The target, a DUF2493 domain-containing protein from Pseudonocardiaceae: MTRSRILVTGSRDWMDQPFIEYILATWRRHYPDAVLVHGDCRGADRMAGEIWSHWGLPVEAHPADWGTHGHAAGPRRNQRMVTLGADICLAFLTPSSRGTRHCAQLAEAAGIPVYRYVPEESP

The starting binder, a nanobody (VHH): QWQLVESGGGLVQAGGSLRLSCTASGFISSVPGVGWYRQTAGNEREWVAFITSDGRTSYADSVKGRFTISRDNAKNTVYLQMNSLKPEDTAVYYCAALLLRSWFSPRYYYYWGQGTPVTVSS

Modelled complex:
Amino acid sequence: MTRSRILVTGSRDWMDQPFIEYILATWRRHYPDAVLVHGDCRGADRMAGEIWSHWGLPVEAHPADWGTHGHAAGPRRNQRMVTLGADICLAFLTPSSRGTRHCAQLAEAAGIPVYRYVPEESP
Amino acid sequence: QWQLVESGGGLVQAGGSLRLSCTASGFISSVPGVGWYRQTAGNEREWVAFITSDGRTSYADSVKGRFTISRDNAKNTVYLQMNSLKPEDTAVYYCAALLLRSWFSPRYYYYWGQGTPVTVSS
Repeated sequence: MTRSRILVTGSRDWMDQPFIEYILATWRRHYPDAVLVHGDCRGADRMAGEIWSHWGLPVEAHPADWGTHGHAAGPRRNQRMVTLGADICLAFLTPSSRGTRHCAQLAEAAGIPVYRYVPEESP
Repeated sequence: QWQLVESGGGLVQAGGSLRLSCTASGFISSVPGVGWYRQTAGNEREWVAFITSDGRTSYADSVKGRFTISRDNAKNTVYLQMNSLKPEDTAVYYCAALLLRSWFSPRYYYYWGQGTPVTVSS
């Protein structure tokens, strides 16, 4: 039986850890044994990985190889993650989220359902 | 509709304890979760602790082991027990309910209480 895969992509300046934890807990109910896949950036990626690992669940990290590929490393890593496949993609976005938007767009083009989470100002 | 009222703040000496309360006009189990946040003048609000509708808790590193969040559904109240208080804990403490239309929604926000000031003197 192949484990389900949850792809997480998120902004490096994401600060709202309790929200990521809430979203992951909610999706865990639908995918209780999933592997959490992320790009190993600071911020949302590492928060998600740490939460999932704390729950005793498997994490698959894909750091970019900046030394080999320079500024192409992020996009190459994003394409690799999407090519490996996922059942859903969770995207945690701020205004500065260029890499996160790229990964979400690749997932969407590959037919992976994408859920985008954006904080709003309170009314 | 939603109203959150914080209480229990005040002046306390370092090493002391306070218990903050956050009483909601709506059922706290009807939102994803409720958290405590704090703010000093000129700074952004800082997350402190969070409790989900199914009872899971989480804490900022700066308060782990000293603060405990809990809830009492019968009283529609969330508590923050603050032990071993330090002058650095001085802030206005806010409770906030996490709101989103569904977990599929692309937008979320917090509904905030009015705040309760806490001063920890050395």

The site had two parts. One was the target helix carrying Q17, P18, F19, Y22, T26, W27 and H30, with W14 and D16 in the loop before it. The other was the strand from Y115 to V118 and the tail that followed it to P123. The binder's CDR3 paired its backbone with the strand and tail while reaching side chains toward the helix, which CDR1, CDR2 and framework residue W47 also met. Numbering is sequential along each chain and follows no antibody scheme.

Every structure here was computed, and every effect on binding was judged from a model's assessment of the interface, with nothing measured. Each variant was made from and compared with the template, the best design up to that point.

The first variant was F50V+Y109N. Binder F50 in CDR2 had rested on target P18, and Y109 in CDR3 had lain along target E120, S122 and P123. The pair was predicted to be strongly deleterious, and no reliable bound arrangement emerged. Both mutations removed an aromatic ring, so lost packing at either place could have been responsible.

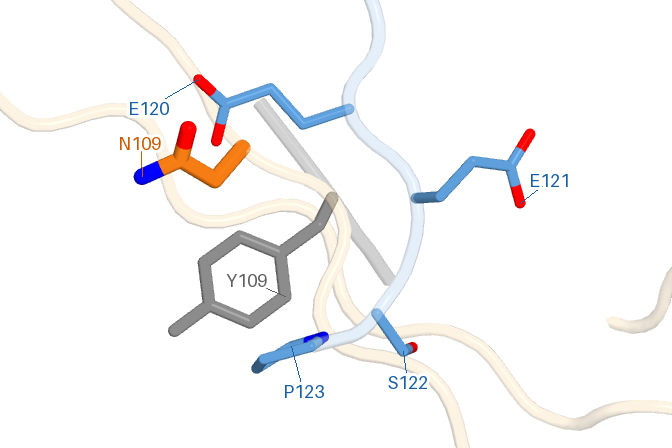
Y109N is shown beside target residues E120 to P123, with the old side chain gray, the new one orange and the target's residues blue. Here and below, any dashes link polar atoms that lie close in one sampled model; only those that persist from model to model count as bonds in the text.

P106Q changed a CDR3 proline whose backbone was hydrogen-bonded to that of target V118. It was predicted to be strongly beneficial and became the template. The glutamine kept that bond and added packing against target Y115 and Y117. Elsewhere, binder R101 gained a salt bridge to target E120 and binder Y108 packed against target D16, while binder W103 lost packing on the helix. Proline restricts the backbone, so replacing it may have let CDR3 follow the target strand more easily.

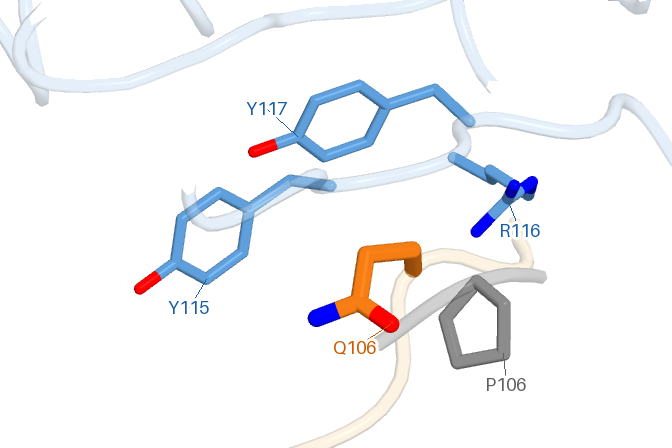
P106Q is shown with target Y115, R116 and Y117.

In L100M+R107Y, the leucine had only grazed target F19 and Y22, and the arginine had formed a salt bridge with target E120. The combination was predicted to be beneficial, and both mutations joined P106Q in the template. M100 packed against target F19 and Y117, and Y107 against target V118 and E120. Binder R56 gained contact with target A25, and binder W103 with target Y22 and T26, while the binder lost the R101 salt bridge and Q106's packing on target Y115 and Y117. Better packing across helix and strand probably outweighed the lost charge pairs, though neither mutation was tested alone.

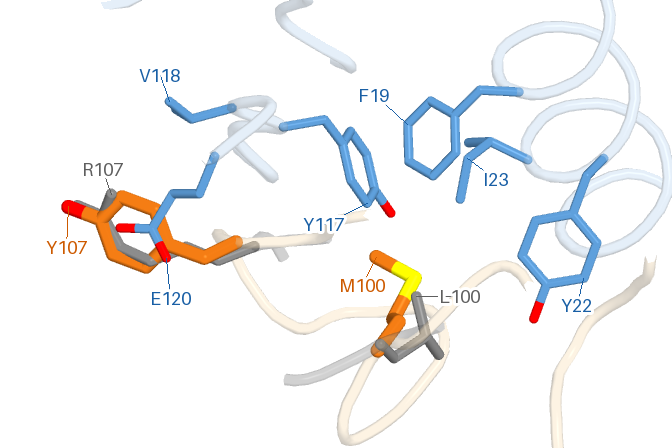
L100M+R107Y is shown with target F19, Y22, Y117, V118 and E120.

Y107D+Y108P altered neighboring CDR3 tyrosines. Y107 had lain against target V118 and E120. Y108 had nestled among target W14, F19, V118 and P119, with a hydrogen bond to target D16 and backbone pairing to V118 and E120. The predicted effect was strongly deleterious, and the binder could not be placed with confidence. Proline lacks the amide hydrogen used in strand pairing, and aspartate would bring negative charge near target E120, so either could have done harm.

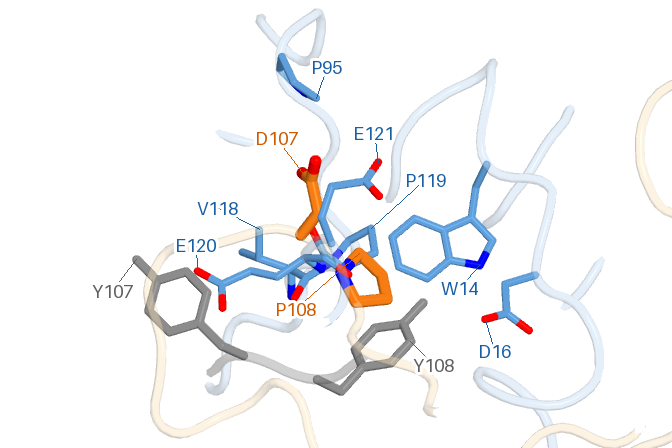
Y107D+Y108P is laid onto the template's pose, near target W14, D16, V118, P119 and E120.

W103P replaced a CDR3 tryptophan that had covered target Y22, T26, W27 and H30 and made a backbone hydrogen bond to target Y117. The mutation was predicted to be neutral and was not carried forward. Proline kept the bond and the contacts with Y22 and T26. Binder F104 now reached target W27, and binder M100 reached target I23, so these neighbors may have made up for the missing indole.

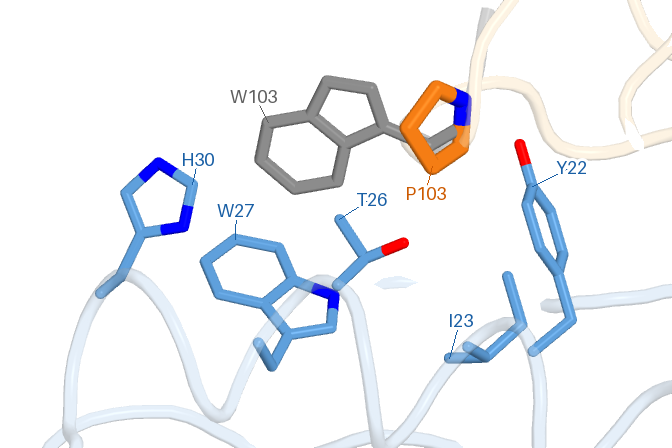
W103P is shown with target Y22, I23, T26, W27 and H30.

P32E+R56Y changed a CDR1 proline that had leaned on target Y22 and a CDR2 arginine that had touched target A25. This variant was predicted to be deleterious. E32 nevertheless added a hydrogen bond to Y22, and Y56 packed against A25 and both packed and hydrogen-bonded with target E21 and W55. Meanwhile binder M100 lost its packing on target F19, and binder W103 on target Y22 and T26. The new contacts may have been worth less than the CDR3 packing that disappeared.

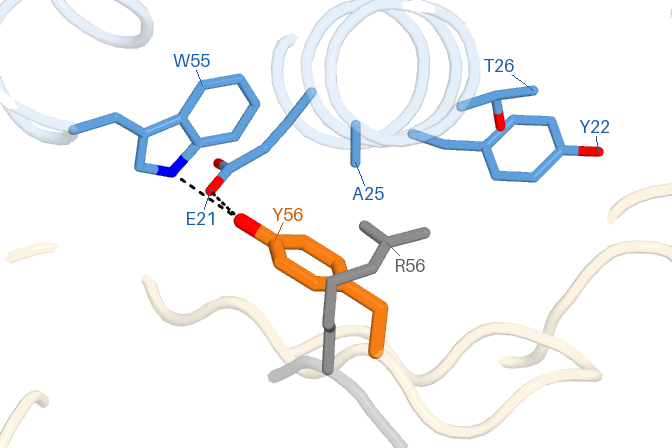
R56Y is shown with target E21, A25 and W55.

R56G+Y108I exchanged the arginine beside target A25 and the tyrosine seated among target W14, F19, V118 and P119. Together they were predicted to be strongly deleterious, leaving no trustworthy model of the complex. Isoleucine offers neither a flat ring nor a hydroxyl for target D16, a plausible cause, although the glycine may have contributed.

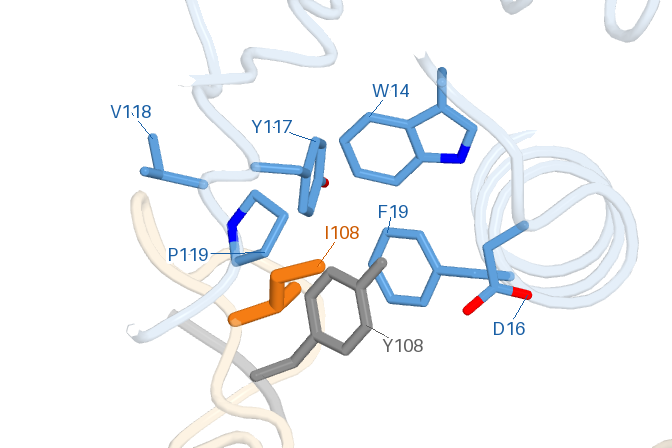
Y108I is shown with target W14, D16, F19, V118 and P119.

In S105E+Y108W, the serine had only brushed target R116 and Y117, while the tyrosine had filled its pocket and bonded to target D16. The prediction was strongly deleterious. E105 stayed at the margin. W108 kept the backbone pairing and extended its packing to target D16 and Y117, but lost the hydrogen bond to D16, which bonded to binder Y37 instead. Binder R56 also lost target A25. A larger ring was perhaps a poor substitute for tyrosine's fit and hydroxyl.

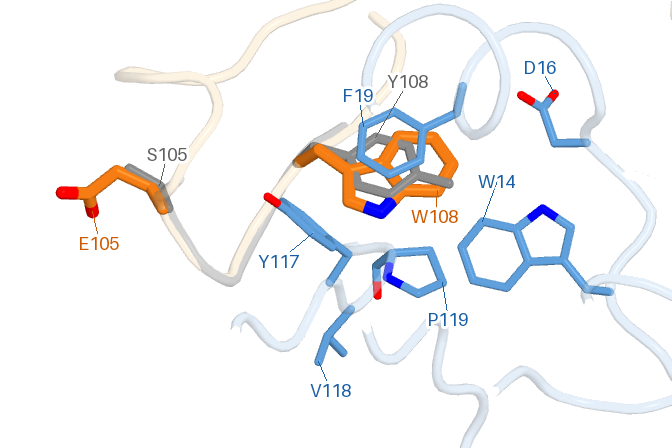
S105E+Y108W is shown with target W14, D16, F19 and Y117 to P119.

M100G removed the side chain that had spanned target F19 and Y117. This single mutation was predicted to be strongly deleterious, with no dependable placement of the binder. The methionine probably supplied a hydrophobic link between helix and strand, and glycine may also have made CDR3 too flexible.

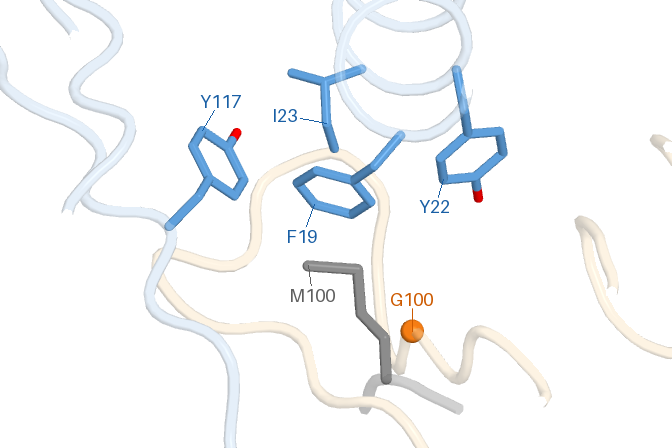
M100G is shown with target F19, Y22, I23 and Y117.

Y107E+Y108R returned to the adjacent tyrosines, one against target V118 and E120, the other in the pocket by target W14 and F19. These mutations were predicted to be strongly deleterious, and the binding mode was uncertain. Glutamate may have been repelled by E120. Arginine could in principle pair with target D16, but burying its charge in a largely nonpolar pocket was likely costly.

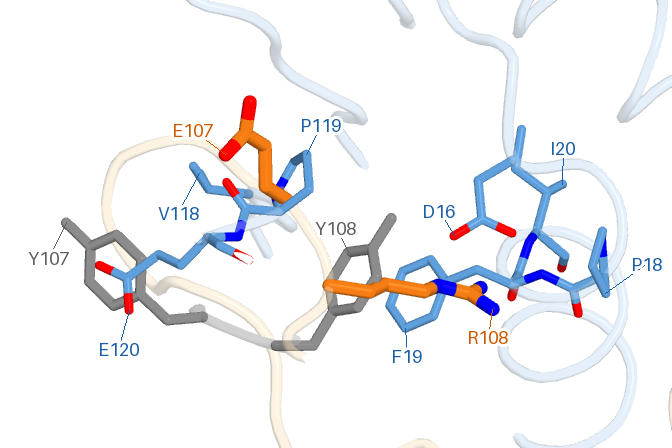
Y107E+Y108R is laid onto the template's pose, near target D16, F19, V118, P119 and E120.

P32Y+T57I replaced the proline on target Y22 and a CDR2 threonine in faint contact with target E21. A strongly deleterious effect was predicted. Y32 still packed against Y22, and I57 made no consistent contact with the target. These small differences did not explain so large a drop.

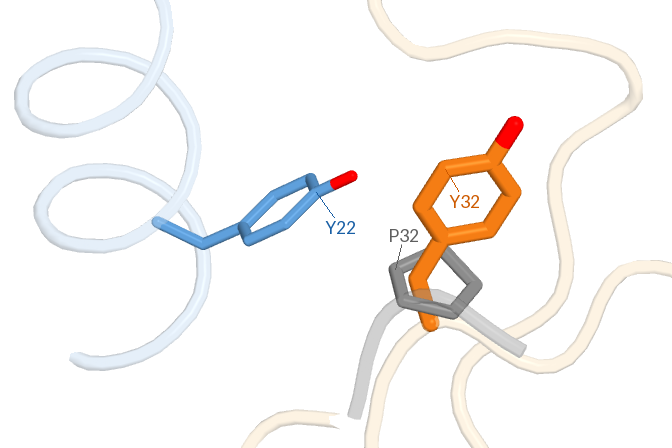
P32Y is shown with target Y22.

S58K changed a CDR2 serine that had scarcely reached target E21. It was predicted to be strongly deleterious, and no convincing complex formed in the model. A lysine near a glutamate might look attractive, but the longer side chain may have crowded the interface or disturbed CDR2. The serine's contacts alone gave no explanation.

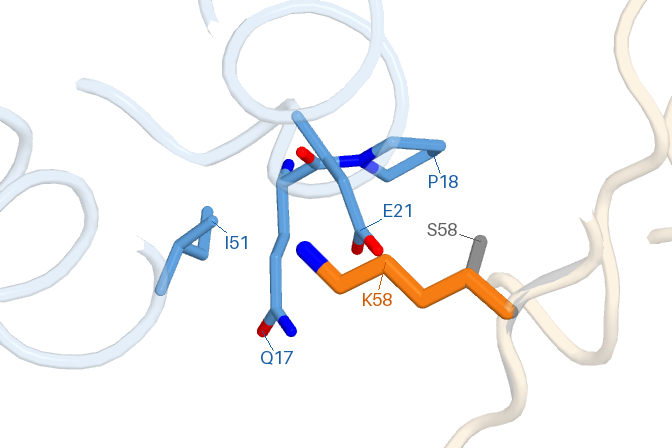
S58K is laid onto the template's pose, near target Q17, P18, E21 and I51.

S58Y+L98D changed the same serine by target E21, along with a CDR3 leucine that had packed against target F19 and Y22. The variant was predicted to be strongly deleterious and lacked a reliable pose. Aspartate would put a charge against aromatic rings, where shedding its water is poorly repaid. Given the result for S58K, added bulk at binder position 58 could also have mattered.

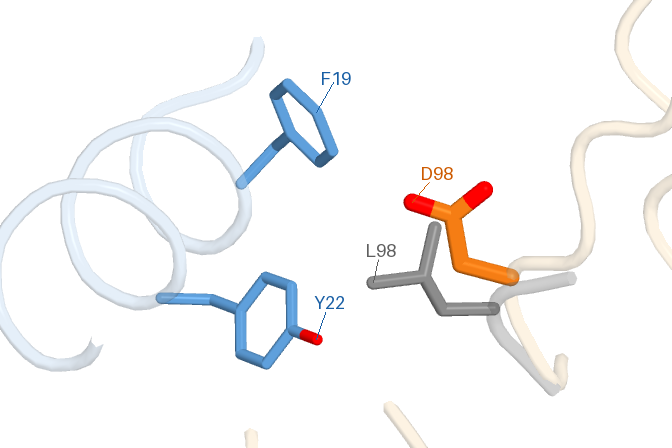
L98D is laid onto the template's pose, beside target F19 and Y22.

Y108W+Y111N altered the pocket tyrosine bonded to target D16 and a tyrosine that had just skimmed target S122. The outcome was predicted to be strongly deleterious. N111 had no stable target contact. W108 again packed broadly and kept the backbone pairing, while the hydrogen bond to D16 passed to binder Y37. Similar results with different partner mutations pointed toward Y108W, without isolating it.

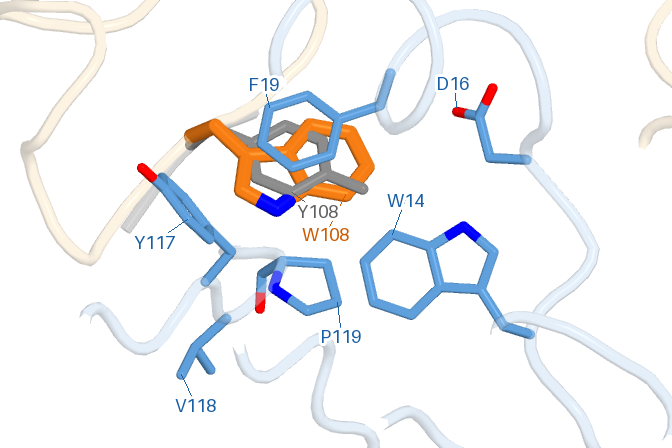
Y108W is shown with target W14, D16, F19 and Y117 to P119.

In F50M+Y110N, the phenylalanine had rested on target P18. The tyrosine had packed and hydrogen-bonded with target D16, and its backbone had bonded to target S122. The pair was predicted to be strongly deleterious, with the complex left poorly defined. Asparagine was probably too short to replace tyrosine at D16, and methionine may have matched the target's proline less well than an aromatic face did.

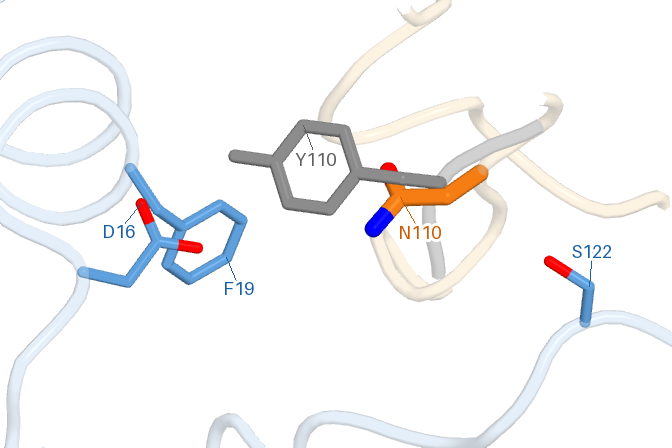
Y110N is laid onto the template's pose, near target D16, F19 and S122.

P32M+W103L replaced the proline against target Y22 and the tryptophan across target Y22, T26, W27 and H30. This combination was predicted to be strongly deleterious. M32 still touched Y22, and L103 kept T26, W27 and the backbone bond to target Y117. Because W103P had been neutral, suspicion fell on losing P32, whose rigidity may have shaped CDR1, although leucine at binder position 103 was never tested alone.

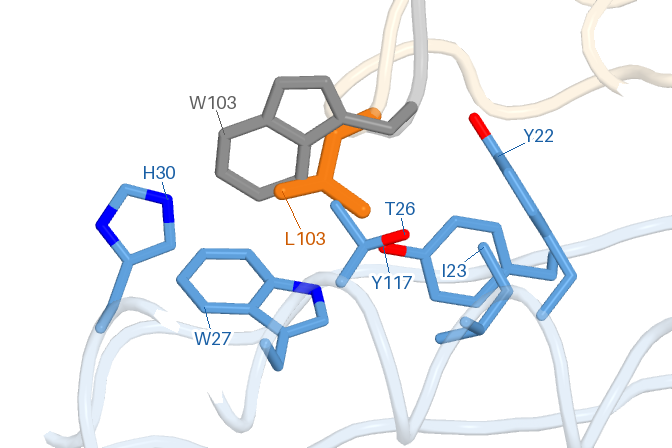
W103L is shown with target Y22, T26, W27, H30 and Y117.

R56E+L98W changed the arginine on target A25 and the leucine on target F19 and Y22. It was predicted to be strongly deleterious. E56 made no lasting target contact, whereas W98 kept both aromatic partners and added target P18. Binder Y37 gained a hydrogen bond to target D16 as binder Y108 lost its own, and packing was lost between binder W103 and target Y22 and between binder Q106 and target V118. The bulky indole may have shifted CDR3, though the charge reversal could share the blame.

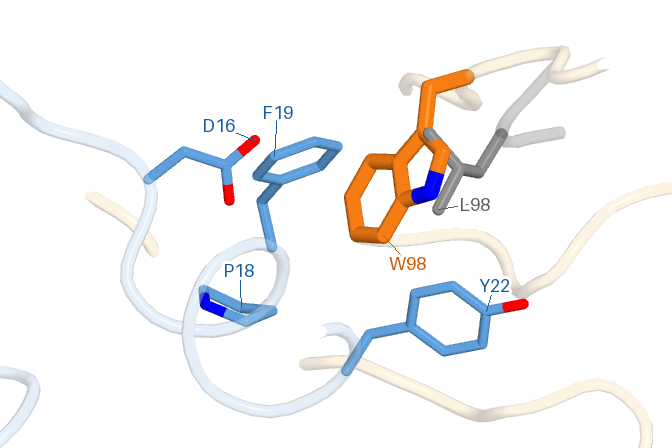
L98W is shown with target D16, P18, F19 and Y22.

The best design overall carried L100M+P106Q+R107Y, a set predicted to be strongly beneficial relative to the start, and its interface was modelled with confidence. Its sequence was: QWQLVESGGGLVQAGGSLRLSCTASGFISSVPGVGWYRQTAGNEREWVAFITSDGRTSYADSVKGRFTISRDNAKNTVYLQMNSLKPEDTAVYYCAALLMRSWFSQYYYYYWGQGTPVTVSS

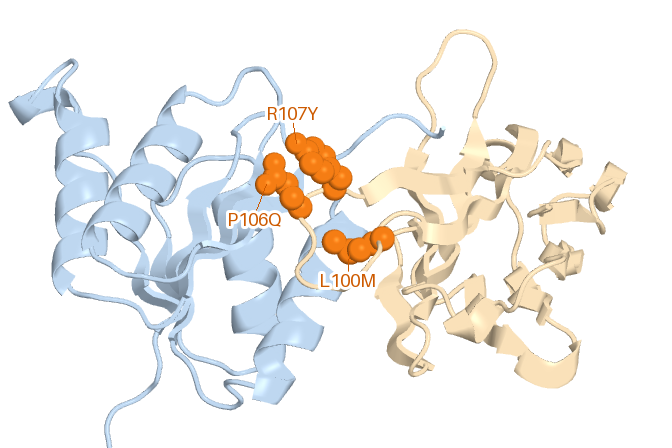
The final complex is shown with the target pale blue, the binder pale orange and the side chains of L100M+P106Q+R107Y as orange spheres.

The predictions favored a CDR3 that paired its backbone with target V118 and E120 while packing against both helix and strand. On the binder, that meant glutamine over proline at 106, a hydrophobic side chain such as methionine at 100 to span target F19 and Y117, and, alongside that methionine, tyrosine at 107. Tyrosine was preferred at binder position 108, with its ring in the pocket and its hydroxyl toward target D16, although every replacement came with a second mutation. With the same caveat, the predictions favored keeping the binder's rigid P32, its moderately sized hydrophobic L98 and its aromatic F50, Y109 and Y110. Binder position 103 accepted proline as well as tryptophan.

The predictions disfavored glycine at binder position 100 and lysine in place of the small serine at 58. Less directly, they argued against acidic residues at binder position 107, charge or extra bulk at 98 and 108, and added contacts that came at the expense of the packing and hydrogen bonds CDR3 already made.